# Nanobody mutations against a Cyclonatronum protein

The target is the Cyclonatronum protein annotated as "MetA-pathway of phenol degradation", possibly one domain of it.

Target sequence: MLTFLVLAALLPESAQAQSSYDNNQTLPGLVQDRYFIAGAAFGQQTGEVRFTNFMVLHNQLSYGLNRHVQLTGNYTLFSALPRFFRDEPYENPISLGAQLSVPGLPDWIHLSLSPELTFLTGRSPNLDGFSDRSSFSLTGKMTVGNYRHHVTLGYSSFWRSAETDIQDIRTYILLAASTRIARNVHLIGESRFFPDNNNEGIYLLGFRYLLYGPFSFTHGLAWDDPSTDLIPFFGLHFKF

Starting nanobody sequence: EVQLVESGGGLVQAGGSLRLSCVASGIFFSFRILAWYRQPPGNERDWVATIDFSLTKYADSVKGRFTVSRDNAKNTLYLQMNSLEPEDTATYYCWDQTFGIWGQGTLVTVSS

Predicted starting complex, target first:
Amino acid sequence: MLTFLVLAALLPESAQAQSSYDNNQTLPGLVQDRYFIAGAAFGQQTGEVRFTNFMVLHNQLSYGLNRHVQLTGNYTLFSALPRFFRDEPYENPISLGAQLSVPGLPDWIHLSLSPELTFLTGRSPNLDGFSDRSSFSLTGKMTVGNYRHHVTLGYSSFWRSAETDIQDIRTYILLAASTRIARNVHLIGESRFFPDNNNEGIYLLGFRYLLYGPFSFTHGLAWDDPSTDLIPFFGLHFKF
Amino acid sequence: EVQLVESGGGLVQAGGSLRLSCVASGIFFSFRILAWYRQPPGNERDWVATIDFSLTKYADSVKGRFTVSRDNAKNTLYLQMNSLEPEDTATYYCWDQTFGIWGQGTLVTVSS
């Protein structure tokens, strides 16, 4: 909390971009182009840096290289720290990727393609070199709507480098929606559906609160198909 | 809270078979990377097998004799141990690599 307040005080130009709130081309200051974990197919503003946190564990930085290319980096934090100090086995994913937006579409349709390379750091006996540690994903997304109201359908393929054949490729389908229900509140639903894993799904439902300056906060409930357990979650979003 | 509970350990004669179970609580079982480790008496914990979706990997000492599997409907990880040897005597632990959580272990004793 305090660290984000200090960062907000040190971001003079980002605070002024908030006045462009209602224009899809100029609303990057209000992190409305994301769901809880996934992003929509919108582009970021050129030169913009964003930070996304989900449950303290998952962290993403993104940078708008131009209207059609965003660079992303992800890392999982803190799951490894107790294990590192206890000399226990652990792995910690770090990823780099891009989102490539298709130009020339009407303002209400957005298409993107997102390649991502993931590398597992850490100490684990099952990680025996580059091919055991690396994986690749390719995600296509279509977003219909605008920053206030949008729906995204996505399709992703991912696979590890080690000992793979075509049958080891995994897929999921993303379906997500965000709609503004009050001035500073959005209702968000996000799901991933895994046909290769008995059609199991992961589901999130909750809210995004647009706070002062570049901050937003999310919270809600998550669940999966085989389980009836509901897990509360939270997330923080920050624009530089 | 995520917890792991092993069962199925016991005394078995050399050449015999035994099936260990590990019941996991918590959400997203199908997406968790799960493993078996064992700790022989007086020794350090040794890796046995890992399962990530359908991809399995085994320590050289157990290849061909042990099979790791899981039942996502029951939130249960299995280790089928065949052709057991006295050197397989150990406390067997399941491990959730995704959450970094150990079970409490189940003892397997292989007699000559």

All structures and binding outcomes here are computed predictions, and none comes from an experiment.

## 1. G to D at position 100

Is predicted binding stronger or weaker with G to D at nanobody position 100 (numbered sequentially along the chain)?

Prediction: Much weaker. In the starting nanobody, which is the first baseline, G100 of CDR3 only grazes target R83. Aspartate might seem a natural partner for arginine, yet the mutant cannot be placed reliably on the target. The baseline keeps its glycine.

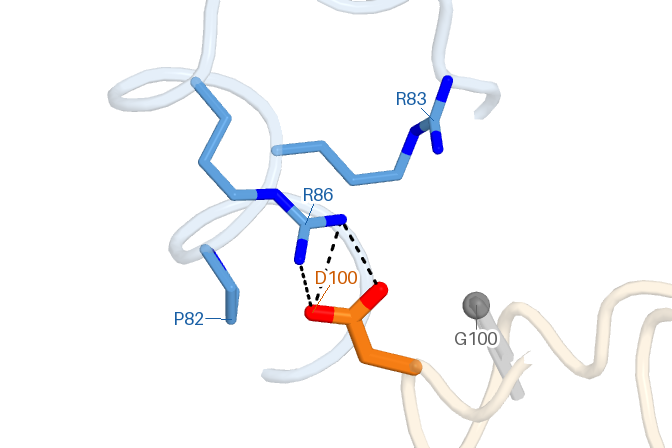
G to D at position 100, with the old residue in gray, the new in orange, and target P82, R83 and R86 in blue. Here and below, any dashes link polar atoms that lie close in one sampled model; the text counts only contacts that most of the models share.

## 2. G to K at position 100

Is complex formation expected to be favoured or disfavoured by G to K at position 100?

Prediction: Strongly disfavoured. Lysine puts a positive charge where glycine brushes target R83, and no convincing complex emerges. Since both charges fail here, the position probably depends on glycine's small size or backbone flexibility. The baseline is unchanged.

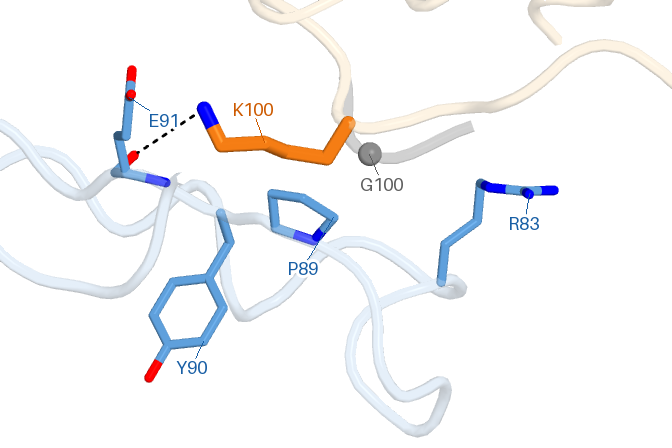
G to K at position 100, shown with target R83, P89, Y90 and E91.

## 3. S to D at position 54

What binding outcome is expected from S to D at position 54, relative to the baseline?

Prediction: Likely much impaired. S54 in CDR2 makes only marginal contact with target R170, and the aspartate design has no dependable binding arrangement. Repulsion from nearby target D196 is possible, but the contacts do not establish a cause. Serine stays.

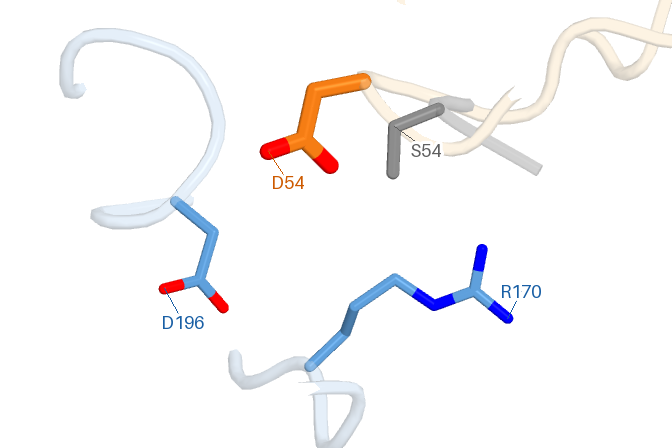
S to D at position 54, shown with target R170 and D196.

## 4. D to Y at position 52

Does D to Y at position 52 make modelled binding stronger or weaker?

Prediction: Much weaker. D52 in CDR2 forms a salt bridge with target R160, whereas the tyrosine design finds no clear fit. The mutation removes a negative charge and adds a bulky ring, and either could be responsible. The baseline retains D52.

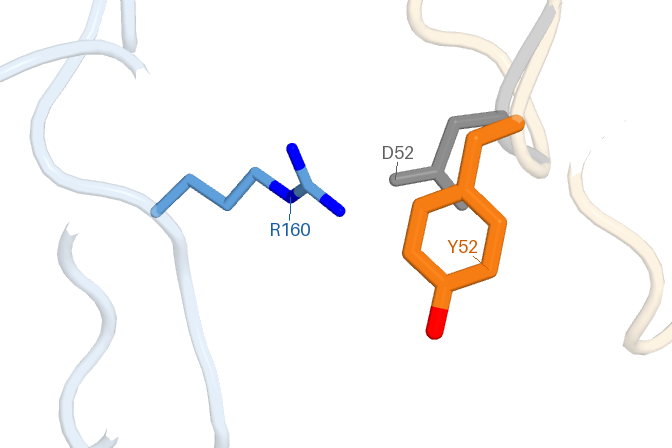
D to Y at position 52, overlaid on the baseline's bound position, with target R160.

## 5. W to Y at position 95

Does W to Y at position 95 favour or disfavour the computed complex?

Prediction: It favours it. W95 in CDR3 rests against target R83 and P89. Tyrosine keeps the packing against P89 and adds hydrogen bonds to R83 and the P89 backbone. Elsewhere, binder S54 gains a hydrogen bond to target E163.

Tyrosine probably suits this spot because it offers both a flat ring for the proline and a hydroxyl for the polar groups nearby. This design becomes the baseline.

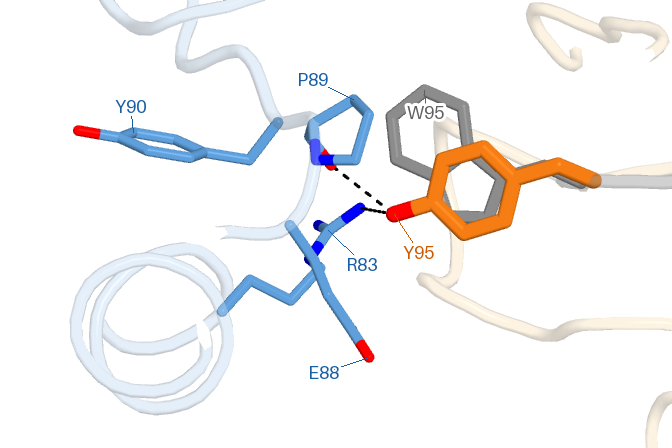
W to Y at position 95, shown with target R83, E88, P89 and Y90.

## 6. F to T at position 29

How is binding expected to compare with the baseline after F to T at position 29?

Prediction: Likely comparable. F29 in CDR1 hardly reaches target D224, and threonine makes no lasting contact. Binder S54 gains packing against target D168, while binder K57 loses its packing against target D132. The ring at position 29 appears to contribute little, and the mutation is not carried forward.

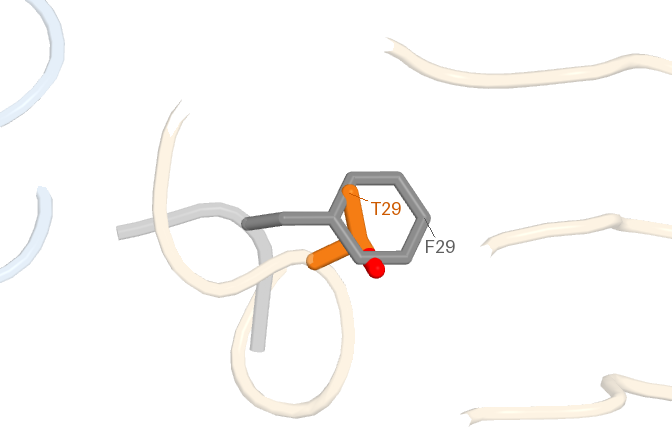
F to T at position 29, with no target residue near enough to be drawn.

## 7. S to Y at position 30

Which word fits predicted binding after S to Y at position 30: stronger or weaker?

Prediction: Stronger. S30 in CDR1 hydrogen-bonds to target N197 and E200. Tyrosine gives up those bonds and lies against target F194 and N197, suggesting that aromatic packing is worth more here than serine's polar contacts.

Other shifts may contribute: binder L55 now meets target R160 and binder W102 meets target E88, although binder K57 loses packing against target D132. Y30 joins Y95 in the baseline.

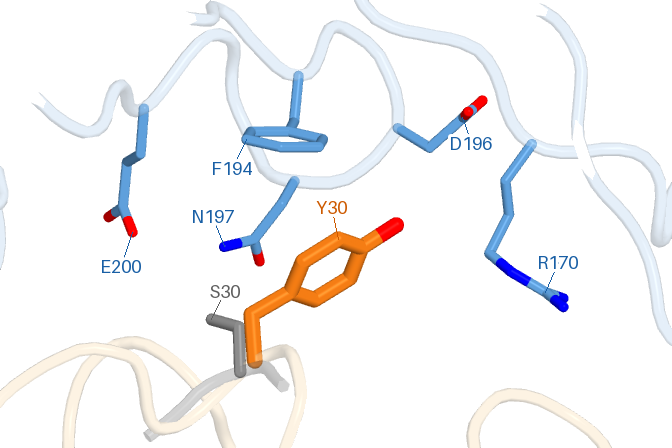
S to Y at position 30, shown with target R170, F194, D196, N197 and E200.

## 8. G to N at position 26

Is modelled complex formation favoured or disfavoured by G to N at position 26?

Prediction: Neither; it is about the same. G26 in CDR1 skims target S227 and D229, and asparagine finds no consistent partner, as might be expected at the rim of an interface. Binder F31 loses its packing against target I202 at no evident cost. The baseline keeps G26.

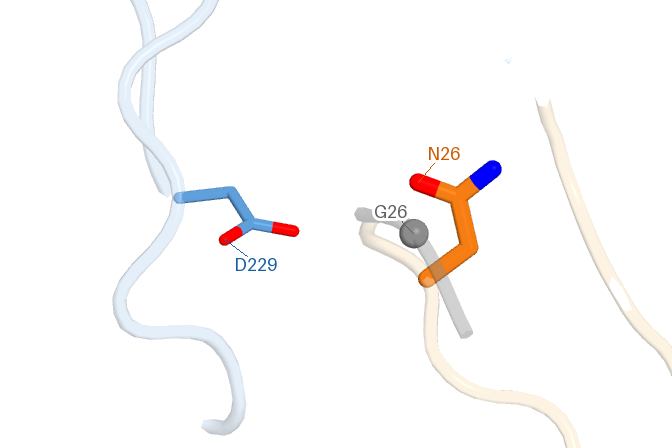
G to N at position 26, shown with target D229.

## 9. T to D at position 98

What is the expected effect on binding of T to D at position 98?

Prediction: Likely far poorer than the baseline. T98 in CDR3 lightly contacts target R83 and E91, and with aspartate the nanobody has no well-defined place on the target. A negative charge beside E91 may be repelled. The mutation is dropped.

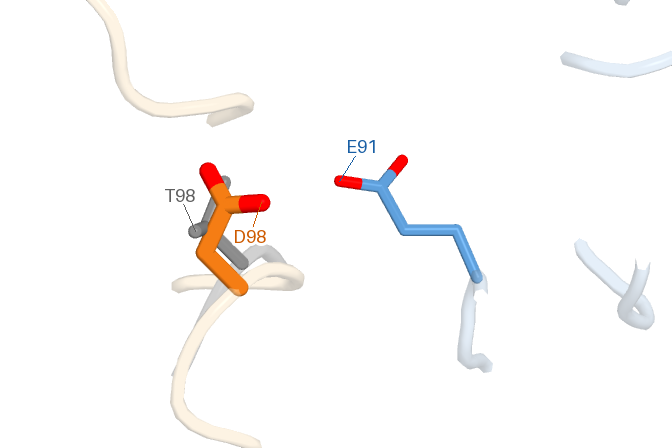
T to D at position 98, overlaid on the baseline's bound position, with target E91.

## 10. I to R at position 33

Is computed binding stronger or weaker with I to R at position 33?

Prediction: Stronger. I33 in CDR1 only just reaches target E91, L120, N126 and R160. The longer arginine packs against the target's strand residues E91 and L120 and forms a salt bridge with E91. These gains apparently outweigh its closeness to the like charge of target R160.

Binder K57 also gains a hydrogen bond to the backbone of target N126, while binder W102 loses its hydrogen bond and packing with target E88. R33 enters the baseline.

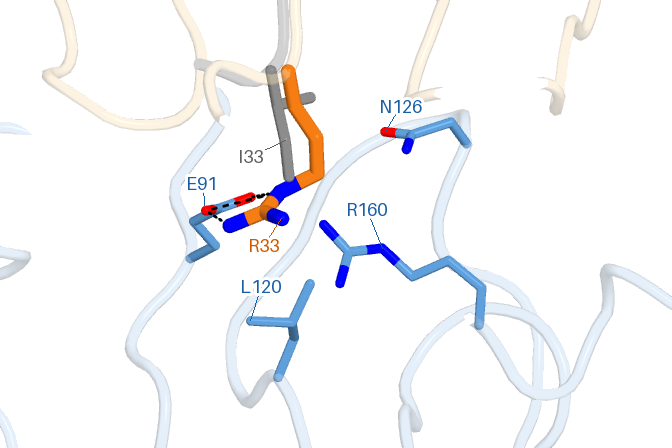
I to R at position 33, shown with target E91, L120, N126 and R160.

## 11. D to N at position 52

Is D to N at position 52 predicted to favour or disfavour complex formation?

Prediction: It strongly disfavours it. Binder D52 both packs against target R160 and forms a salt bridge with it. Asparagine is nearly the same size but neutral, and it yields no credible complex. Together with the tyrosine result, this points to the negative charge as the feature that matters. D52 stays.

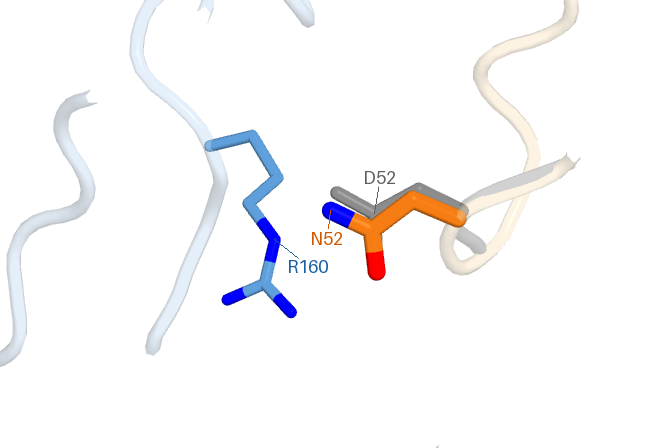
D to N at position 52, overlaid on the baseline's bound position, with target R160.

## 12. L to M at position 55

Relative to the baseline, what binding is expected with L to M at position 55?

Prediction: Likely much impaired. L55 in CDR2 nestles against target R160, A162 and E163, but methionine keeps only R160. Packing is also lost between binder F31, R33 and D52 and target F158, L120 and R160, respectively.

A new backbone hydrogen bond from binder F53 to target R170 and packing of binder N72 against target N197 do not compensate. Leucine's branched shape may fill this site better than a flexible, unbranched chain. The baseline retains L55.

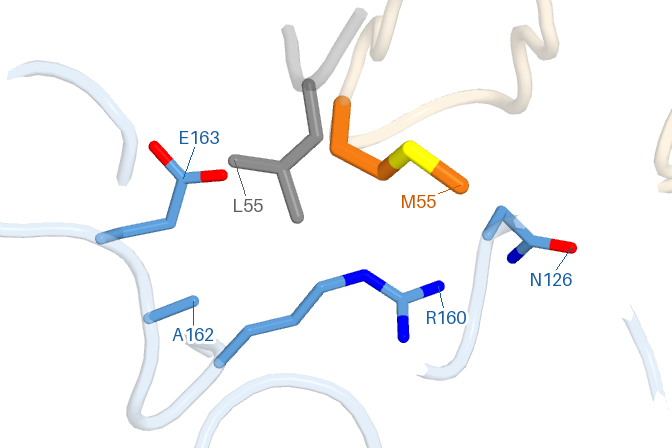
L to M at position 55, shown with target N126, R160, A162 and E163.

## 13. Y to I at position 30

Does Y to I at position 30 leave predicted binding stronger or weaker?

Prediction: Much weaker. Isoleucine still touches target F194 and N197 and even adds I202, so the local contacts do not explain the drop. Farther away, binder R33 and Q97 lose packing against target L120 and E91, respectively, and binder S54 loses its backbone hydrogen bond to target E163. Binder N72 gains packing against target N197.

Since tyrosine outperforms both serine and isoleucine, its ring may help seat the whole nanobody. Y30 stays.

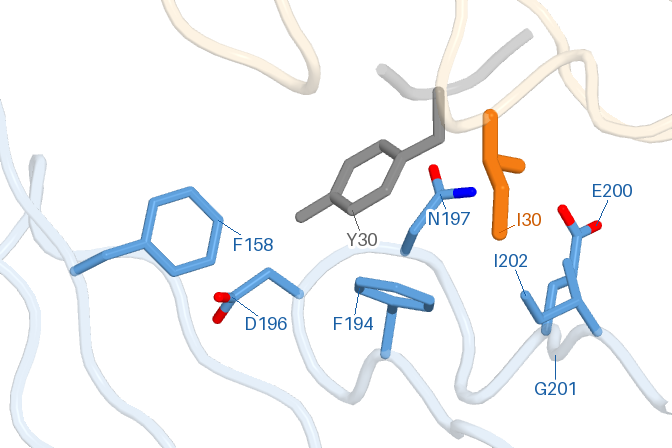
Y to I at position 30, shown with target residues including F158, F194, N197 and I202.

## 14. Y to K at position 95

Is the modelled complex favoured or disfavoured by Y to K at position 95?

Prediction: Strongly disfavoured. Binder Y95 hydrogen-bonds to target R83 and the P89 backbone while resting on P89, whereas the lysine design cannot be positioned with confidence. Lysine lacks the ring shared by tyrosine and tryptophan, and its charge is probably repelled by R83. The baseline is unchanged.

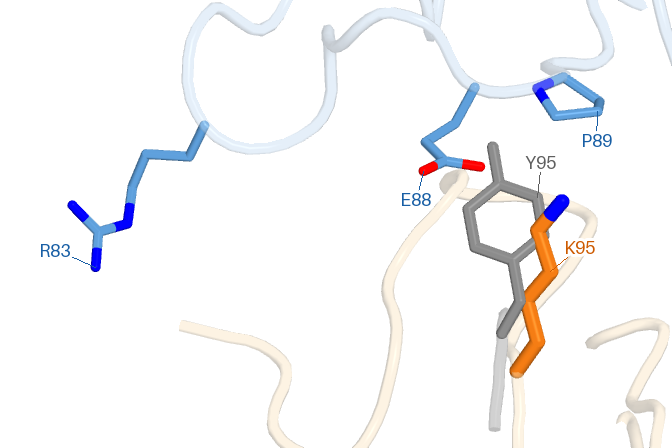
Y to K at position 95, shown with target R83, E88 and P89.

## What this target wants from a binder

The best design is design 10, which combines W to Y at position 95, S to Y at position 30 and I to R at position 33. It is predicted to bind far better than the starting nanobody, and its interface is modelled with confidence.

Final sequence: EVQLVESGGGLVQAGGSLRLSCVASGIFFYFRRLAWYRQPPGNERDWVATIDFSLTKYADSVKGRFTVSRDNAKNTLYLQMNSLEPEDTATYYCYDQTFGIWGQGTLVTVSS

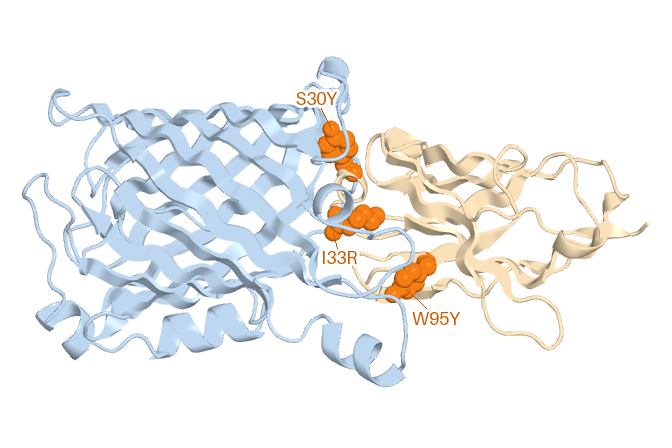
The final complex, with the target in pale blue, the binder in pale orange and the mutated side chains as orange spheres.

The predictions favour aromatic and nonpolar CDR1 residues against the target's strands. Binder I27, F28, Y30 and F31 together cover target F158, F194, I202 and D224. In CDR2, aromatic F53 and branched L55 both press against target R160, while framework Y37 and W47 rest on target P89 and P125.

They also favour well-placed opposite charges: binder R33 with target E91, binder D52 with target R160, and binder K57 with target D132. Hydrogen-bonding residues complete the interface, with binder Y95 engaging target R83 and P89, binder Q97 engaging target R83, E91, S124 and N126, and binder S54 engaging target E163 and D168.

The predictions argue against losing the charge at binder position 52, placing aspartate at 54, 98 or 100, or placing lysine at 95 or 100. Even the hydrophobic replacements methionine at 55 and isoleucine at 30 fare badly, which suggests that shape matters alongside chemistry. The mutations tried at positions 26 and 29 make little predicted difference.